Biochemist: The target is a beta-lactamase-inhibitor-like PepSY-like domain-containing protein from unclassified Sphingobacteriales: MKNLILLAALFLSINAFAADKNPTVSDRVLKTFNQLFADAQDVHWSSIGKYTEASFKNGDVRTRAFLDKKGVLVKTIRYYNEEGLPFDVLYKVKKAYTRHDIWGVVEVSDCKATSYRITLKDHKNWYHVDVDAQGDIMLYKKYKRADA

The starting antibody Fv is: VH: QVQLQQSDAELVKPGASVKISCKASGYTFTSYFMHWVKQKPEQGLEWIGYIYPIFDTTKYNEKFKGKATLTADKSSSTAYMQLNSLTSEDSAVYFCKMGLYLYWGQGTTLTVSS VL: DIVMTQSQKFMSTSLGNRVSVTCKASQNIYGLLAWFQQKPGQSPKTLIYSASNRASGVPDRFTGSGSGTDFTLTINNVQSEDLAEYFCQQSYSSTPTFGGGTKLEIK

Predicted complex (target, then binder):
Amino acid sequence: MKNLILLAALFLSINAFAADKNPTVSDRVLKTFNQLFADAQDVHWSSIGKYTEASFKNGDVRTRAFLDKKGVLVKTIRYYNEEGLPFDVLYKVKKAYTRHDIWGVVEVSDCKATSYRITLKDHKNWYHVDVDAQGDIMLYKKYKRADA
Amino acid sequence: QVQLQQSDAELVKPGASVKISCKASGYTFTSYFMHWVKQKPEQGLEWIGYIYPIFDTTKYNEKFKGKATLTADKSSSTAYMQLNSLTSEDSAVYFCKMGLYLYWGQGTTLTVSS
Amino acid sequence: DIVMTQSQKFMSTSLGNRVSVTCKASQNIYGLLAWFQQKPGQSPKTLIYSASNRASGVPDRFTGSGSGTDFTLTINNVQSEDLAEYFCQQSYSSTPTFGGGTKLEIK
């Protein structure tokens, strides 16, 4: 089985990369991350400017967490469906778009405020709406569904 | 305490351009829509567009495409509106407006005269 | 564009009275409507957002109601400081639009 042997060698090389996943992650960052995201799975680390980014799953929620050199969480980006929305935001969106389905949510949070980009659909169209930290809703983009 | 401080009144000639500033303080500038609104004497309010700094997006009223350009400087928490090819129809008071429905700038009067 | 119509351009009333300012949308805007107050020589001030939510610091005598196409700002127990122009605005569409305004005078 020539293909099976080749795949096994490839997996060994990939497993060797696991030792490189955290060469730049400080103890302060790891401590904060483990305290805040104890149930995180599939964690991948990278560097972005002066920040350390963790990309992971917390349940079904894909999360990107950005920490500074002091191990302070400065920003999160979370990807989820309507069930992850705060009630006030969900209520406002449902009240404005009563015949639409919420397909997905991008949440951006920092220490002071949370903002959302929400994708909705109806039978004919996709809708991208932005929701600011006060819950104001703006339609950003509308386009016809190819999958209708 | 939220404050939107706009630049001073402008008197300009037709055909010129002007850049109006709106400096925000007391809140997280990047996380709220910043709208711009035109008000002519004895006329209603007209929405020009918004900038949403956290996603770096802008949206314009079709009437103002090519007339207005919205930008923001995140480091100074300042929004800008540039108005091009000025005519007397552009004479108005211009407001910046935070997406919190609570806060409007003090307004910037633009006078375009020959 | 969604046309916002305030059919009453001028209203006159007495202190303590109840007045209603109306706003009609040319199509369903659900509840995405705000009310603004502009006193003479001042910038607008937000009174009501999302049709019925009072902005912080706005007295209880201001109430917003309605949904769909028909909206009302009710001012109970009108005070002298309520001398102003009142505007509605929809934010449902990608181009928010304002009503033409209603000037309230107090006798």

Where is the site?

Structural biologist: Mainly on the target's strands, from Val108 to Tyr140, and the adjoining loops. Antibody residues carry HC or LC and are numbered sequentially along each chain; unlabelled residues are the target's. Every structure and binding effect here is computed, not measured.

Biochemist: What about HC phenylalanine 55 to tyrosine with HC glycine 99 to alanine?

Structural biologist: The phenylalanine rests against Val108, Tyr116 and Arg117; the glycine grazes Asp132, Gln134 and Asp136. This mutant is predicted to bind worse. It has no reliable pose, so either the hydroxyl or the added methyl could be responsible.

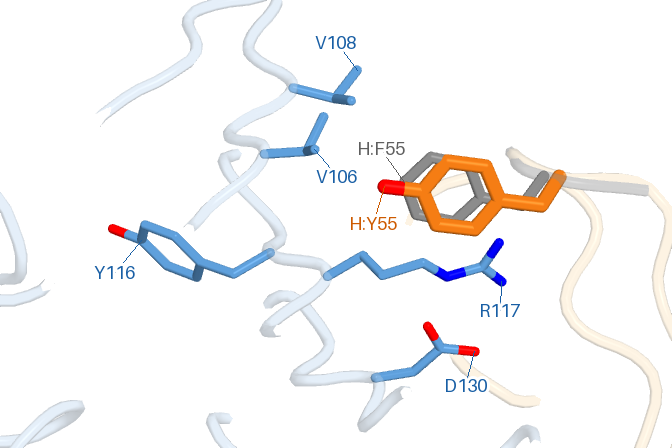
HC phenylalanine 55 to tyrosine near Val108, Tyr116 and Arg117, with the old side chain gray, the new orange and target residues blue. The close-ups each come from a single predicted structure, whose polar contacts are dashed; the text goes by what most predictions agree on, which may be fewer bonds.

Biochemist: HC serine 31 to aspartate with LC tyrosine 30 to glycine?

Structural biologist: The serine shares a backbone hydrogen bond with Ala133, and the tyrosine brushes Lys95. The pair is expected to reduce affinity. No dependable contacts emerge to explain why.

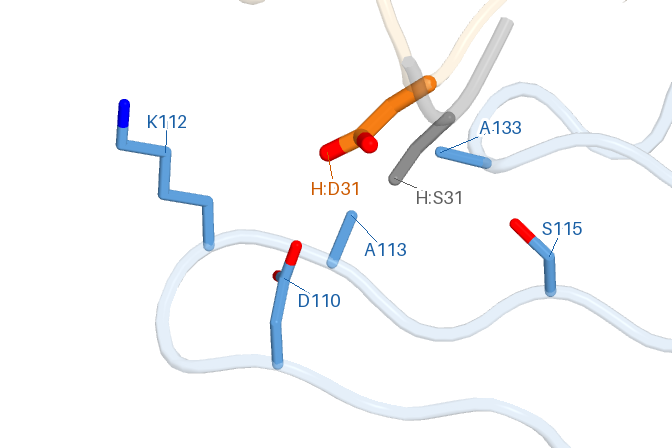
HC serine 31 to aspartate near Lys112 and Ala133.

Biochemist: HC phenylalanine 33 to leucine and HC tyrosine 52 to valine?

Structural biologist: Both rings lie against Asp130 and Asp132. The phenylalanine also reaches Met138, while the tyrosine hydrogen-bonds to Ser115 and the Val131 backbone. This is expected to be a far weaker binder. Its placement is uncertain, but removing both rings may leave too little contact surface.

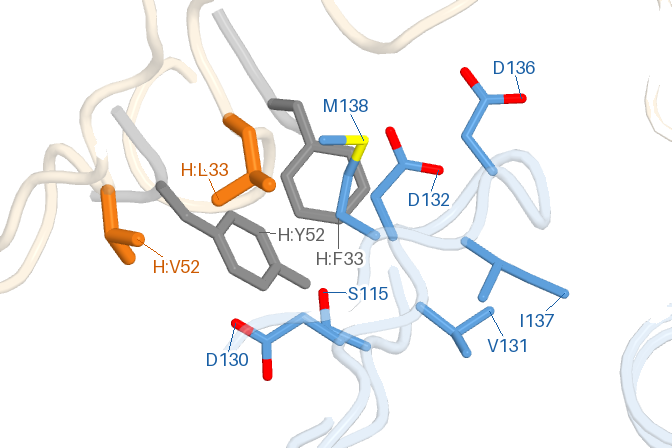
HC phenylalanine 33 to leucine and HC tyrosine 52 to valine, overlaid on the parent pose near Asp130 and Asp132.

Biochemist: And HC phenylalanine 55 to methionine alone?

Structural biologist: Replacing the ring over Val108, Tyr116 and Arg117 this way is predicted to be tolerated, without gain, so the parent sequence stays. Methionine keeps those contacts and adds Ser115, suggesting that a flexible hydrophobic chain can stand in for the ring.

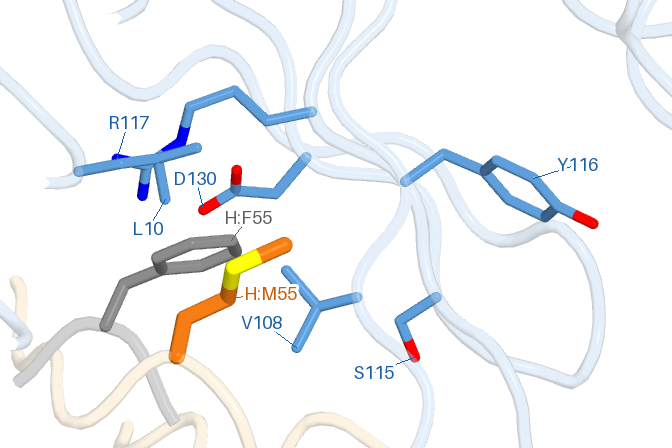
HC phenylalanine 55 to methionine beside Val108, Ser115 and Arg117.

Biochemist: HC tyrosine 52 to glutamine with LC threonine 95 to serine?

Structural biologist: The tyrosine bonds to Ser115 and Val131; the threonine has no lasting target contact. The combination is predicted to be very damaging. No trustworthy pose reveals the cause.

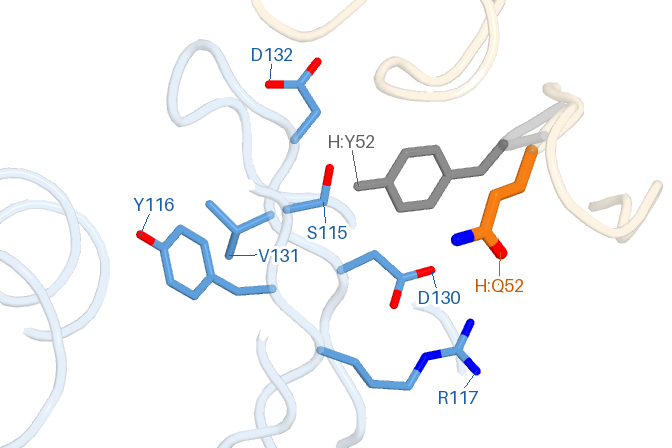
HC tyrosine 52 to glutamine, overlaid on the parent pose near Ser115 and Asp130.

Biochemist: HC tyrosine 52 to serine with HC leucine 100 to isoleucine?

Structural biologist: Besides that tyrosine next to Ser115, this changes a leucine that just reaches Asp136. The mutant is predicted to bind worse. Its pose is unresolved, and the two effects cannot be separated.

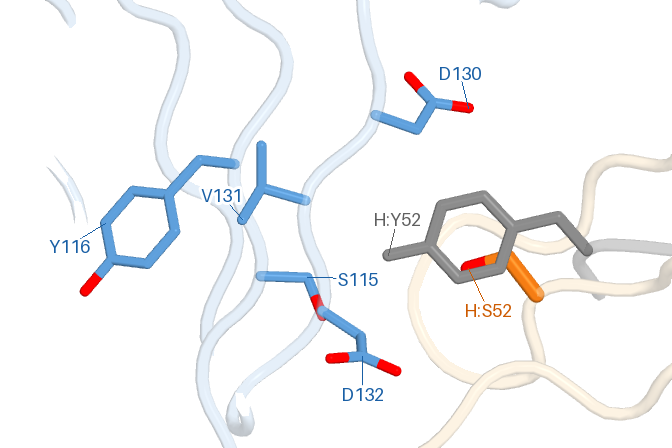
HC tyrosine 52 to serine near Ser115, Asp130 and Asp132.

Biochemist: What does HC tyrosine 32 to threonine do?

Structural biologist: This tyrosine leans on Ala133 and Gln134. The mutation is predicted to be advantageous and enters the parent sequence. Threonine keeps the Gln134 contact, while HC Phe55 gains Asp130 and HC Phe33 loses Val131. A smaller residue may let the antibody settle differently against this loop.

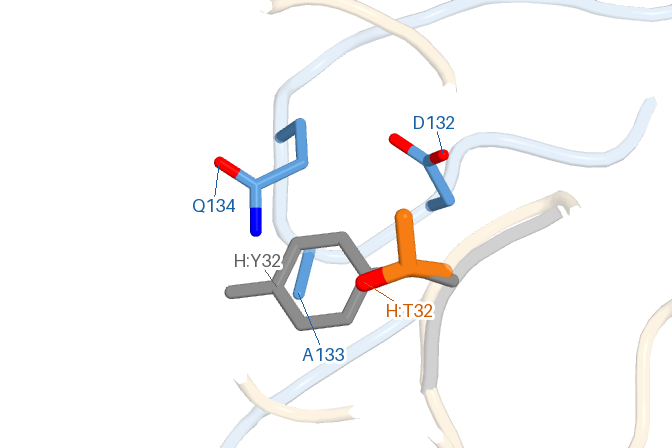
HC tyrosine 32 to threonine beside Asp132, Ala133 and Gln134.

Biochemist: HC tyrosine 52 to alanine with LC serine 94 to glycine?

Structural biologist: The tyrosine still bonds to Ser115 and covers Asp130 and Asp132; the serine meets Leu139. This is expected to be a much stronger binder and becomes the parent sequence. Alanine makes no steady contact, and glycine only skims Leu139. However, HC Thr30 and HC Tyr50 gain hydrogen bonds to Asp110 and Asp130 respectively, and HC Ile54 reaches Ala113, although HC Phe33 loses its backbone bond to Asp132. Less bulk may let neighbours engage, but neither mutation can take sole credit.

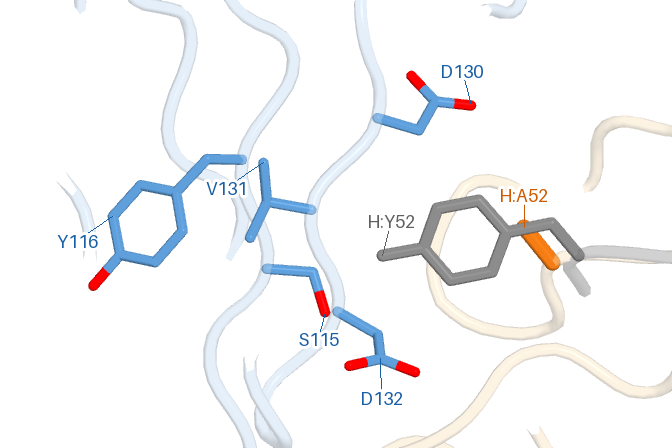
HC tyrosine 52 to alanine near Ser115, Asp130 and Asp132.

Biochemist: HC serine 31 to aspartate, now with LC proline 96 to leucine?

Structural biologist: The serine bonds to the Ala133 backbone, and the proline sits against Met138. Together the mutations are expected to enhance affinity, and both are kept. Aspartate retains the backbone bond and adds a hydrogen bond to Gln134, while leucine stays on Met138. HC Tyr27 now bonds to Gln134 and HC Thr32 to Asp132, though HC Tyr50 releases Asp130. The polar network, leucine's hydrophobic surface or both may help. Given its earlier showing, aspartate is no guarantee by itself.

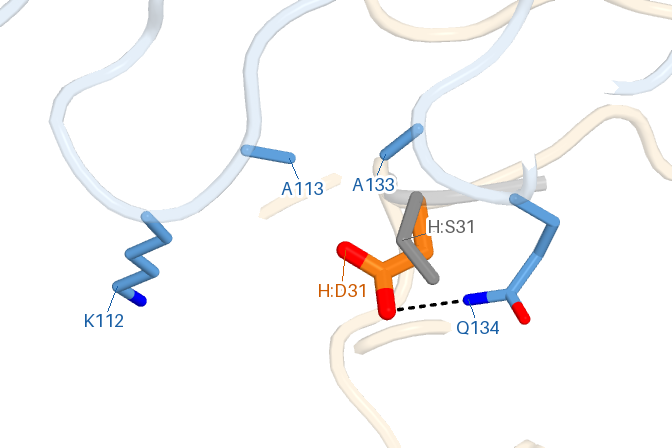
HC serine 31 to aspartate beside Ala133 and Gln134.

Biochemist: How about LC glycine 94 to leucine?

Structural biologist: The glycine lightly touches Met138 and Leu139. This mutant is expected to be a weaker binder. Leucine contacts Leu139 and Lys141, but despite other gains, the HC Tyr27 and HC Thr32 hydrogen bonds disappear. Bulk here may tilt the antibody away from Asp132 and Gln134.

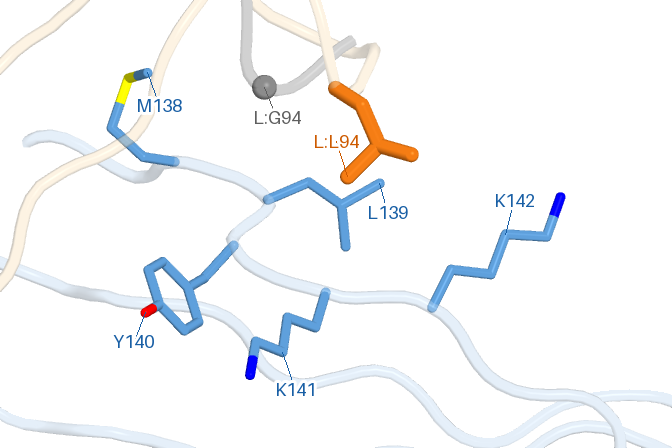
LC glycine 94 to leucine near Leu139 and Lys141.

Biochemist: HC aspartate 56 to valine with LC serine 93 to methionine?

Structural biologist: They make glancing contact with Lys75 and Leu139 respectively. The mutant is predicted to bind far worse. Valine finds no stable partner, methionine reaches Tyr97 and Tyr127, and the same two hydrogen bonds vanish. New contacts at the edge may come at the heavy chain's expense.

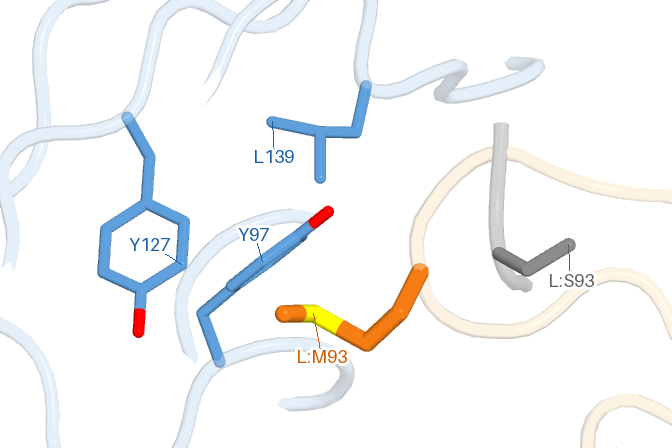
LC serine 93 to methionine near Tyr97, Tyr127 and Leu139.

Biochemist: HC threonine 32 to glutamate and HC lysine 59 to proline?

Structural biologist: The threonine hydrogen-bonds to Asp132, the lysine to the backbone of Leu139 and Tyr140. These changes are predicted to be severely damaging. Without a credible pose I can only infer that glutamate repels Asp132, or that proline forfeits the lysine's bonds.

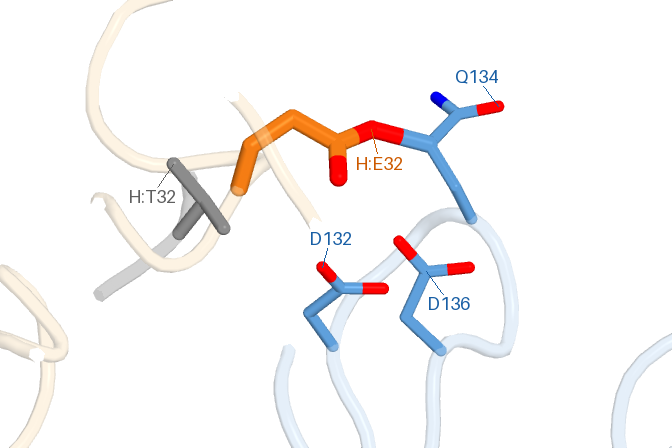
HC threonine 32 to glutamate near Asp132, Gln134 and Asp136.

Biochemist: HC isoleucine 54 to valine with LC serine 91 to glycine?

Structural biologist: The isoleucine nestles against Val108, Ala113, Thr114 and Ser115; the serine grazes Ile137 and Met138. The pair is expected to reduce affinity sharply. No clear pose results; valine may underfill that patch, but glycine could also contribute.

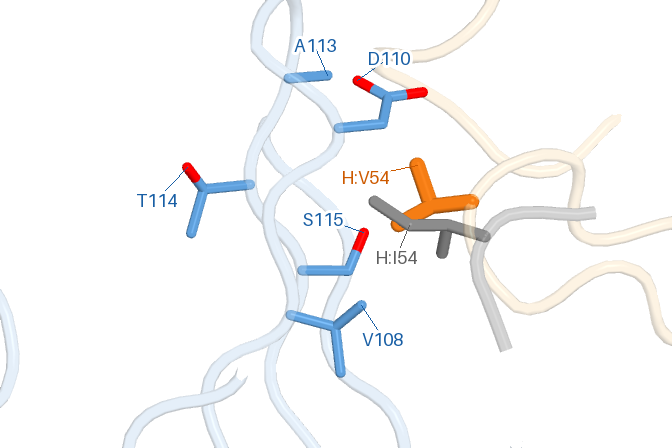
HC isoleucine 54 to valine beside Val108, Ala113 and Ser115.

Biochemist: And HC isoleucine 54 to tyrosine?

Structural biologist: This changes only the residue on that same patch, and the mutant is predicted to bind much worse. Its placement is unreliable, but the ring is plausibly too large.

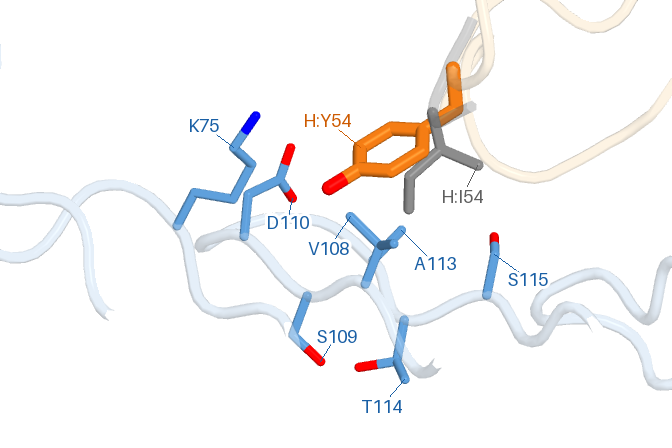
HC isoleucine 54 to tyrosine near Val108, Thr114 and Ser115.

Biochemist: Which design is best overall?

Structural biologist: The one carrying HC Asp31, HC Thr32, HC Ala52, LC Gly94 and LC Leu96, predicted to bind far better than the start: VH: QVQLQQSDAELVKPGASVKISCKASGYTFTDTFMHWVKQKPEQGLEWIGYIAPIFDTTKYNEKFKGKATLTADKSSSTAYMQLNSLTSEDSAVYFCKMGLYLYWGQGTTLTVSS VL: DIVMTQSQKFMSTSLGNRVSVTCKASQNIYGLLAWFQQKPGQSPKTLIYSASNRASGVPDRFTGSGSGTDFTLTINNVQSEDLAEYFCQQSYSGTLTFGGGTKLEIK

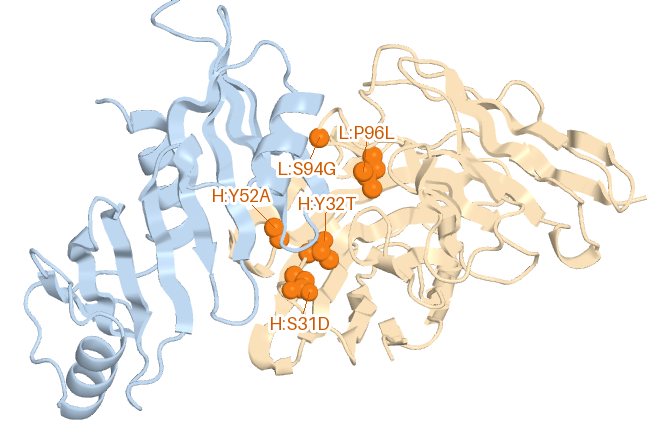
The final complex, with the target pale blue, the antibody pale orange and changed side chains as orange spheres.

Biochemist: So what does this target want?

Structural biologist: The predictions favor an interface led by the heavy chain. Around Val108, that means HC Ile54 and a hydrophobic phenylalanine or methionine at HC 55. Around Met138, it means HC Phe33, HC Tyr50 and LC Leu96. Short polar side chains at HC 30 to 32 supply hydrogen bonds to Asp110, Gln134 and Asp132, while HC Lys59 holds the strand backbone.

They also favor alanine at HC 52 together with glycine at LC 94, although other replacements at HC 52 fare worse in their own pairings. They argue against tyrosine at HC 54, bulk at LC 94 and, less certainly, negative charge at HC 32. Extra light-chain contacts appear not to pay when they cost the hydrogen bonds to Asp132 and Gln134.